# Side-chain swaps in a minibinder against a Natterin-3-like protein

The starting design was an 87-residue minibinder that laid two helices across strands and loops of an arthropod Natterin-3-like protein.

Target sequence, possibly a single domain: MADFYYDTQGEFWQWFPTSDGYLPENAVIGGEDINGEPLFVGRAIQAGDTIPGKVVPSHGVCYVSYGGREHAHREYQVLVSNRELKWKKAKEGKVKKRAIPAGLCEDGELLFVGRAFHDNSLVIGKVHPSHGVLYFPFGGQEHHTSVYEILRYKKH

Starting binder: SRKGIIMTLRKIYDILYAIAFALTDIGLYLQKKAREARAKGEKGKKELKIVQATKNFVMKPYKFYHEKGEAVLAKLKKEEALYKKEQ

In silico complex, binder last:
């Protein structure tokens, strides 16, 4: 079988296959759930798209948003990094230099890791440049915002 | 004029999101303090309650400015489409 995940990596960061809430050392924290649980940067394949989202360890899944809904995946990839990554403010679908390439739509558009506050959670999702928003999974639904932070690596 | 309306809406949008972004900086700070308080276990339990209440308080104006910004952006996009149609 062909690899369904968009395979990208940098000098000190990569996407690591895992499942069931297990996290390797150096898994990247990107958010926080309403109960204070750390959320990790992950991605999964949904409807042919490779989509970044939130790994919730206590639930044993990575959630991604697609088609107006939140989707749970027990098998996914987590972002790991040997060095601290940077979150930068962005808006209206804008992608900053050195944004982590994290996803790919079936139509060929790249998706990037973003996050935003929603209620009392800092939720991780997909920056969709042509749509001008960050989409993120929360409460069974796909939400969106034109204002978000995007995850970047440093040049080396 | 329609062009004048577009310029005004863009300014309003930029101000609303500047405020929302400043509130996210406060939210991120409070999230860090909450994490530190949790790490203290029982000794940090009172501090955690205070930090969480403060975060909830800050997130109300964040939600307001974020929602207003999204509404203004939607109106701005409509005005821009009409302007292009009139050209």
């Amino acid at each position: 079988m062909a690899d369904f995940y968009y395979d990208t990596q940098g000098e000190f960061w990569q996407w690591f296959p895992t499942s069931d809430g297990y996290l390797p050392e150096n898994a990247v924290i990107g958010g926080e759930d309403i109960n204070g649980e750390p959320l990790f940067v992950g991605r999964a394949i949904q409807a042919g798209d490779t989509i970044p989202g939130k790994v919730v360890p206590s639930h044993g899944v990575c959630y991604v948003s697609y088609g107006g809904r939140e989707h749970a995946h027990r098998e996914y990839q987590v972002l790991v990094s040997n060095r601290e990554l940077k979150w930068k403010k962005a808006k209206e679908g804008k992608v900053k230099k050195r944004a982590i390439p994290a996803g790919l739509c079936e139509d060929g558009e790249l998706l990037f890791v973003g996050r935003a506050f929603h209620d009392n959670s800092l939720v991780i999702g997909k920056v969709h440049p042509s749509h001008g928003v960050l989409y993120f999974p929360f409460g069974g639904q796909e939400h969106h915002t034109s204002v978000y932070e995007i995850l970047r690596y440093k040049k080396h | 004029s329609r062009k004048g309306i577009i310029m005004t809406l863009r300014k309003i949008y930029d101000i609303l999101y500047a405020i929302a972004f400043a509130l996210t900086d406060i939210g991120l700070y409070l999230q860090k303090k909450a994490r530190e308080a949790r790490a203290k276990g029982e000794k940090g339990k009172k501090e955690l309650k205070i930090v969480q209440a403060t975060k909830n308080f800050v997130m109300k104006p964040y939600k307001f400015y974020h929602e207003k910004g999204e509404a203004v952006l939607a109106k701005l996009k409509k005005e821009e489409a009409l302007y292009k149609k009139e050209q």

All structures and effects on binding here came from prediction, so they are plausible estimates and not measurements.

The binder's Thr24, Leu28, Met59 and Tyr62 gathered around the target's Phe117, while its Tyr17 and Phe21 lay against target Val147. Along helix 1, Arg10, Asp14, Asp25 and Arg35 formed salt bridges with the target's Glu92, Lys91, Lys89 and Glu32, respectively. On helix 2, Lys55 and Asn56 hydrogen-bonded to target Asn120, and His66 and Glu70 met the target around Thr145 and Ser146.

## 1. K55F

The first candidate, K55F on helix 2, was predicted to bind far better than the start and became the incumbent. Lysine had made a salt bridge with target Glu32 and a hydrogen bond to the backbone of target Asn120. Phenylalanine gave up both and settled against the target's Phe117 and Asn120. Extending the hydrophobic cluster around Phe117 was probably worth more than polar contacts that had to compete with water.

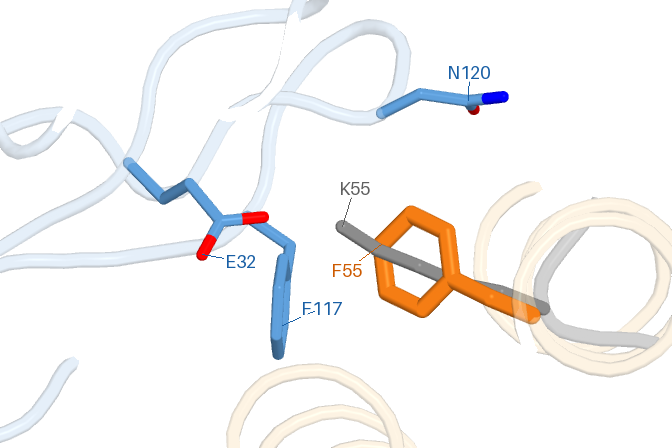
K55F with target Glu32, Phe117 and Asn120, showing the old side chain in gray, the new one in orange and the target's residues in blue. Each close-up shows one of several predicted models, with close polar atoms joined by dashes; the text goes by what most predictions agree on, which may be fewer bonds.

## 2. I15T

Swapping in threonine with I15T left predicted binding about the same, and the incumbent stayed. Neither side chain at this helix 1 position kept any contact with the target, which may be why a smaller, more polar residue was tolerated.

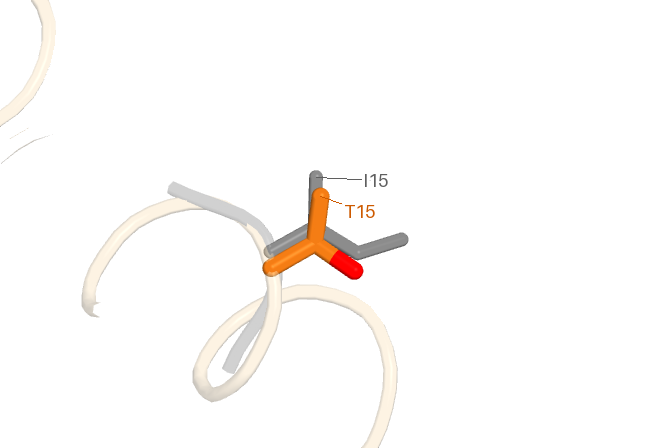
I15T, with no target residue near enough to be drawn.

## 3. R38Y

The R38Y candidate was predicted to bind worse and was dropped. Arg38 on helix 1 had only grazed the target's Glu32, Asn35 and Gly36, and tyrosine made no lasting contact. The loss of such marginal contacts did not readily explain the decline.

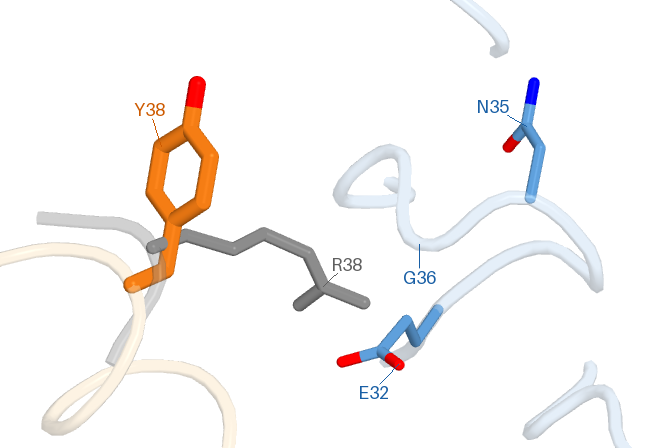
R38Y near target Glu32, Asn35 and Gly36.

## 4. A34G and E67D

Together, A34G on helix 1 and E67D on helix 2 improved predicted binding, and both were carried forward. Neither position engaged the target consistently before or after, so the contacts offered no explanation. Since neither swap was tried alone, the credit could not be divided.

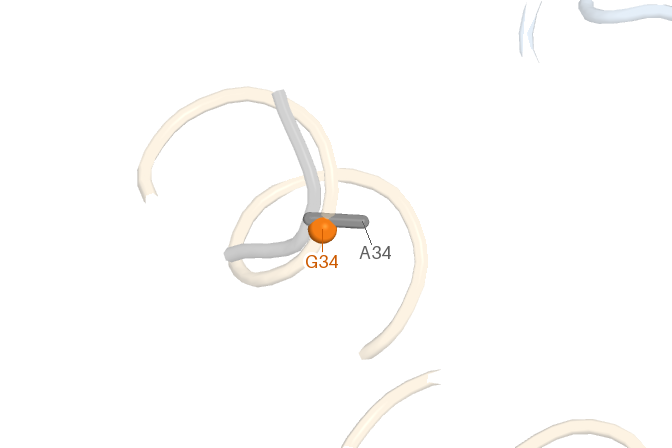
A34G, with no target residue within drawing range.

## 5. K85A

With K85A, the design was predicted to bind much as before, so lysine was retained. This position lay at the far end of helix 2, where neither lysine nor alanine held a contact with the target.

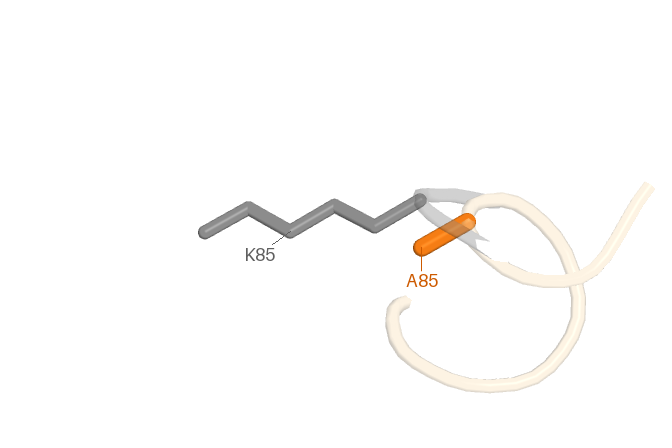
K85A, with no target residue close enough to show.

## 6. D14Q

The D14Q swap on helix 1 made little difference to predicted binding and was not kept. Aspartate's salt bridge with target Lys91 became a hydrogen bond from glutamine. A neutral polar partner apparently served this lysine about as well as a charged one.

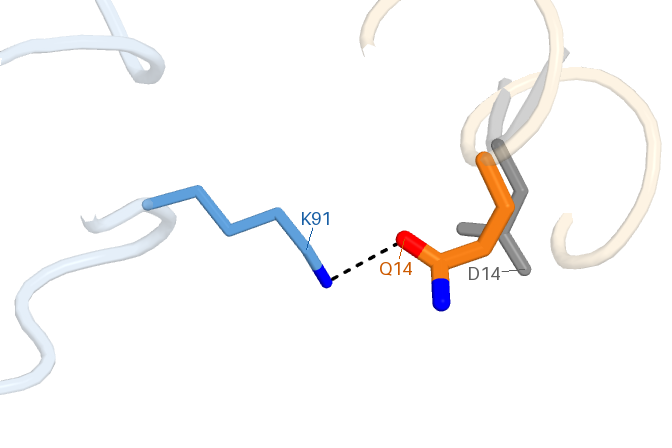
D14Q beside target Lys91.

## 7. E70Q

The candidate carrying E70Q on helix 2 was predicted to bind worse, and the incumbent stood. Glutamate had rested against the target's Thr145 and Ser146, hydrogen-bonding to the serine's side chain and backbone. Glutamine kept the hydrogen bonds but lost the packing, and its neutral amide was probably a weaker acceptor than the carboxylate. Elsewhere, binder Arg10 lost its salt bridge with target Glu92, while binder Arg38 came to rest on target Gly36.

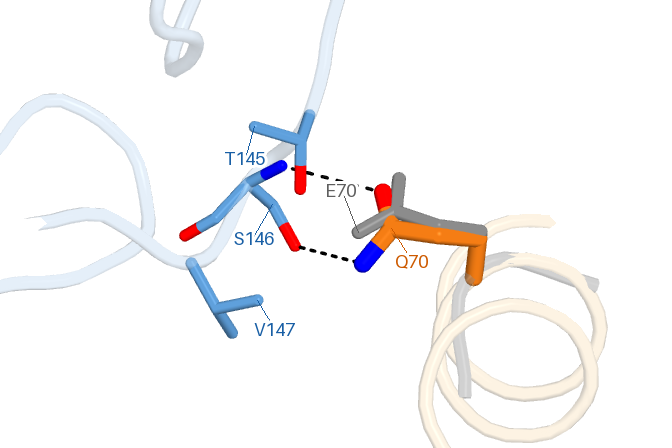
E70Q with target Thr145, Ser146 and Val147.

## 8. E70D

At the same position, E70D made predicted binding far worse and was discarded. Aspartate kept the charge but, being a methylene shorter, scarcely reached target Ser146. Binder Tyr13 also lost a hydrogen bond to that serine, though binder Arg38 again gained contact with target Gly36. Set beside glutamine, this suggested that reach mattered even more than charge.

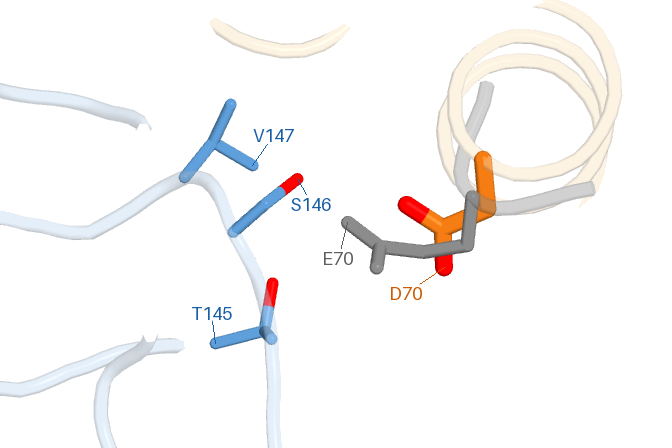
E70D with target Thr145, Ser146 and Val147.

## 9. D25A and E70D

A candidate combining D25A with E70D was predicted to bind far worse than the incumbent, and neither swap was kept. Alanine removed helix 1's salt bridge with target Lys89. Binder Asp70 did hydrogen-bond to target Ser146 this time, but lacked glutamate's packing and its bond to the backbone. Because E70D alone had already done great harm, the cost of D25A, if any, remained unclear.

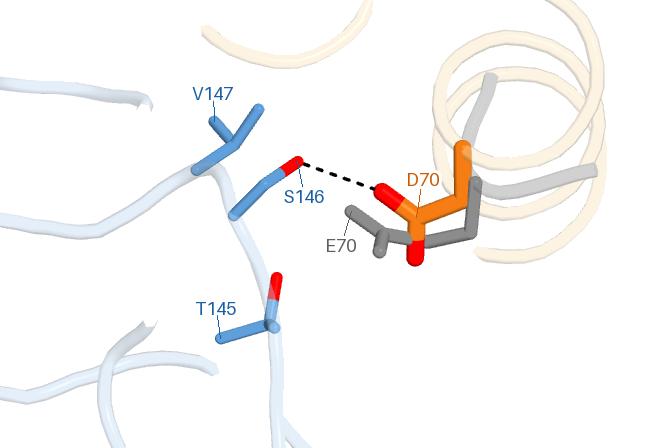
E70D in the double swap, with target Thr145, Ser146 and Val147.

## 10. R38K and H66D

Pairing R38K with H66D gave a design predicted to bind worse, so the incumbent remained. Binder Lys38 only brushed target Asn35. On helix 2, Asp66 preserved histidine's hydrogen bond to target Thr145 but not its packing there, and binder Met59 lost contact with target Asn120. Looser packing along helix 2 was a plausible cause, although the two swaps were not separated.

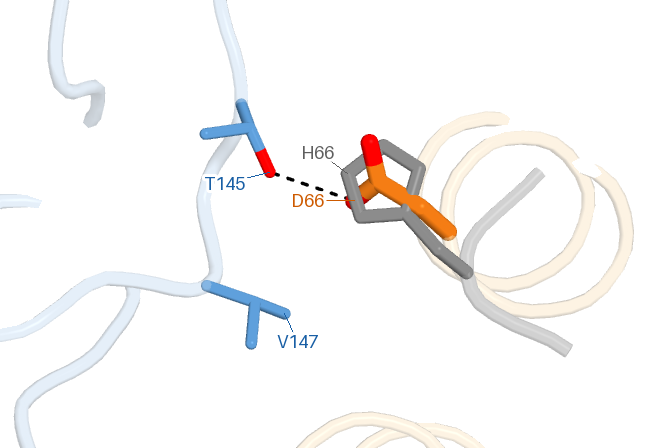
H66D with target Thr145 and Val147.

## 11. Y17A

The Y17A candidate was predicted to bind better and took over as the incumbent. On helix 1, tyrosine had hydrogen-bonded to target Ser146 and leaned on target Val147, whereas alanine only skimmed the target's Lys91 and Val147. Binder Tyr13 now packed against that lysine. Removing a bulky ring may have let the helix seat more comfortably, even though the binder's Asp14 and Asp25 ended up near like charges, the target's Glu92 and Glu149.

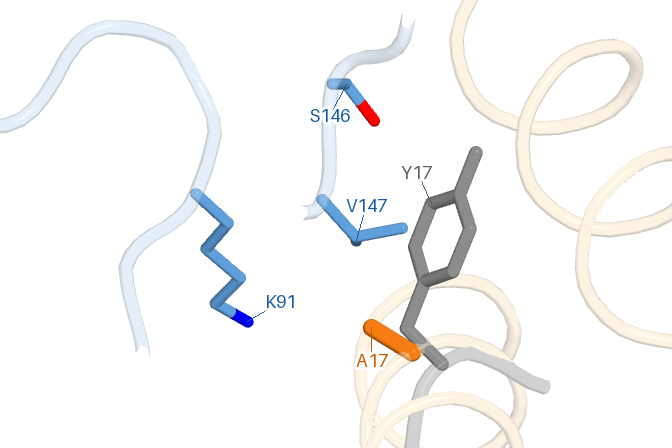
Y17A with target Lys91, Ser146 and Val147.

## 12. F21Q

Predicted binding held roughly level with F21Q, which was not adopted. Phenylalanine on helix 1 had lain across the target's Lys89, Lys91 and Val147, and glutamine still covered Lys89 and Val147. An aromatic ring therefore seemed dispensable here.

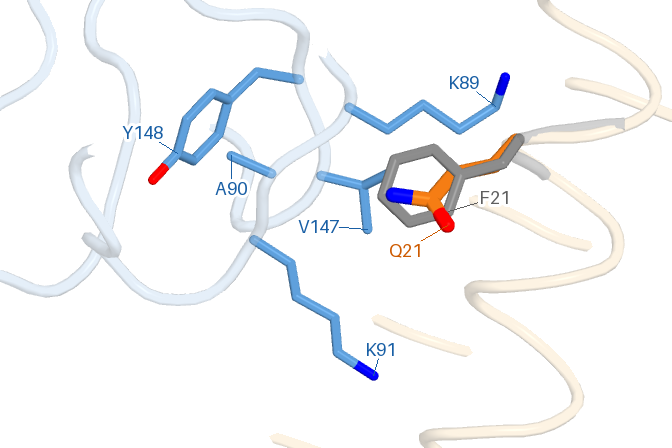
F21Q with target Lys89, Ala90, Lys91, Val147 and Tyr148.

## 13. Y13R and Q31I

The helix 1 pair Y13R and Q31I was predicted to bind about as well as the incumbent and did not replace it. Arginine kept tyrosine's hydrogen bond to target Ser146 and traded packing against the target's Lys91 and Glu92 for a salt bridge with the latter. Isoleucine retained glutamine's contacts with target Glu32 and Phe117 and added target Leu122. Binder Arg35 gained a hydrogen bond to the backbone of target Gly31, but binder His66 and Glu70 no longer packed against target Thr145. Gains and losses may have cancelled.

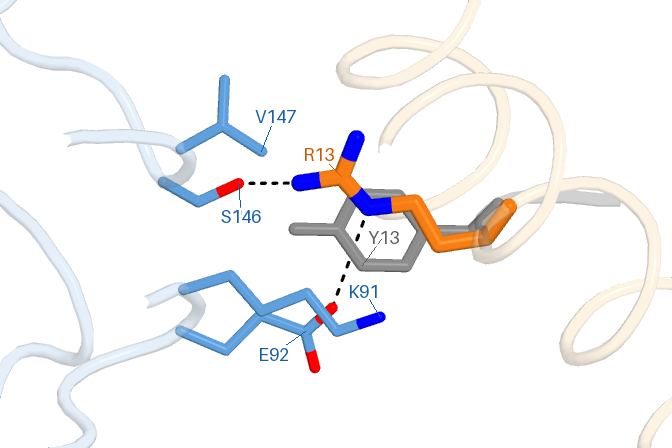
Y13R with target Lys91, Glu92, Ser146 and Val147.

## 14. Q31N

Shortening the amide side chain with Q31N left predicted binding essentially unchanged, and glutamine stayed. Asparagine still lay against the target's Glu32 and Phe117 and added a hydrogen bond to Glu32, which perhaps did little more than replace one to water.

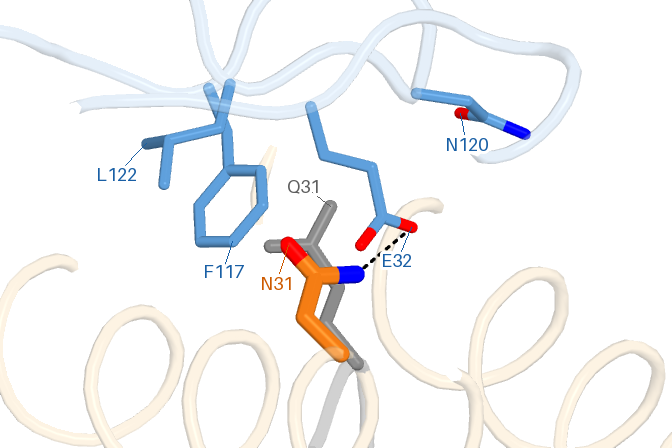
Q31N with target Glu32, Phe117, Asn120 and Leu122.

## 15. F21K

With F21K, the design was predicted to bind far worse and was set aside. Lysine touched the same target residues as phenylalanine, Lys89, Lys91 and Val147, so no lost partner accounted for the drop. Given that neutral glutamine had been tolerated, the likely problem was a positive charge placed beside the target's lysines and against a hydrophobic valine.

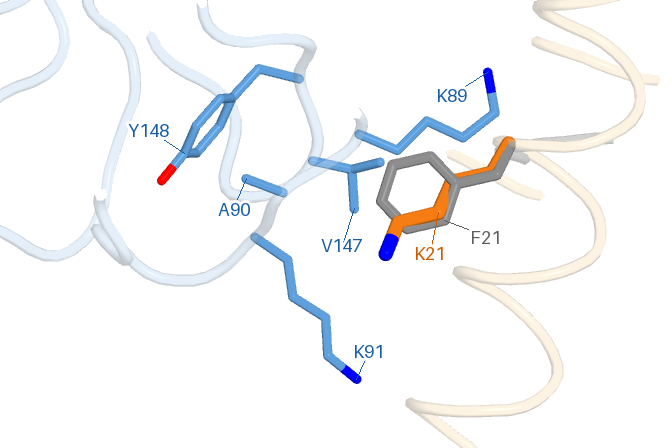
F21K with target Lys89, Ala90, Lys91, Val147 and Tyr148.

## 16. R38D

The charge reversal R38D had no appreciable effect on predicted binding and was not kept. Arginine's faint contacts with the target's Glu32, Asn35 and Gly36 disappeared, just as they had with tyrosine in an earlier incumbent. Neither those contacts nor the positive charge seemed necessary, which left the tyrosine result unexplained.

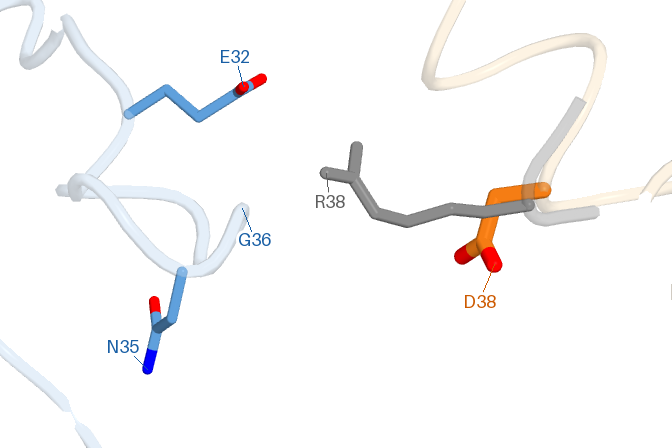
R38D near target Glu32, Asn35 and Gly36.

## The final design and what the target wants

The best design was candidate 11, which carried Y17A, A34G, K55F and E67D. It was predicted to bind far better than the start, and its interface was modelled with confidence.

Final binder: SRKGIIMTLRKIYDILAAIAFALTDIGLYLQKKGREARAKGEKGKKELKIVQATFNFVMKPYKFYHDKGEAVLAKLKKEEALYKKEQ

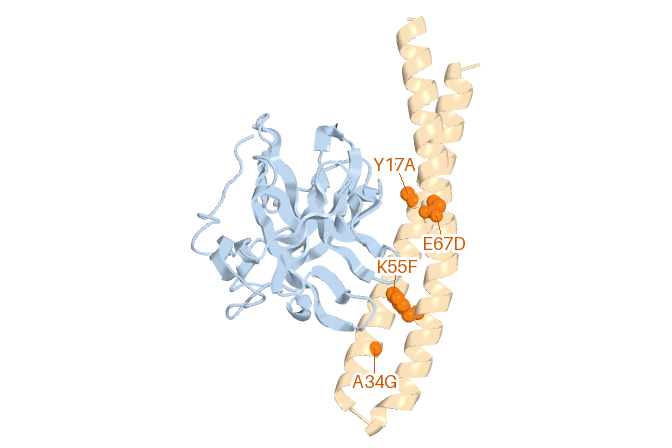
The final complex, with the target in pale blue, the binder in pale orange and the side chains that differ from the start as orange spheres.

The predictions favored a largely hydrophobic cluster around target Phe117, with binder Phe55 joining Thr24, Leu28, Met59 and Tyr62; of these, only position 55 was varied. At the target's Thr145 and Ser146, they favored glutamate at binder position 70, apparently for both length and charge, and more tentatively histidine at 66. Over target Val147, they preferred a small side chain at binder position 17 and an uncharged one, phenylalanine or glutamine, at 21. Binder Gly34 and Asp67 were favored as a pair, for no evident reason.

Salt bridges from the binder's Arg10, Asp14, Asp25 and Arg35 lined the interface, though a neutral hydrogen bond sufficed at 14, and positions 13 and 31 also tolerated alternatives. On the binder, the predictions argued against tyrosine at 17 or 38 and glutamine at 70, and most strongly against lysine at 21 or 55 and the shorter aspartate at 70.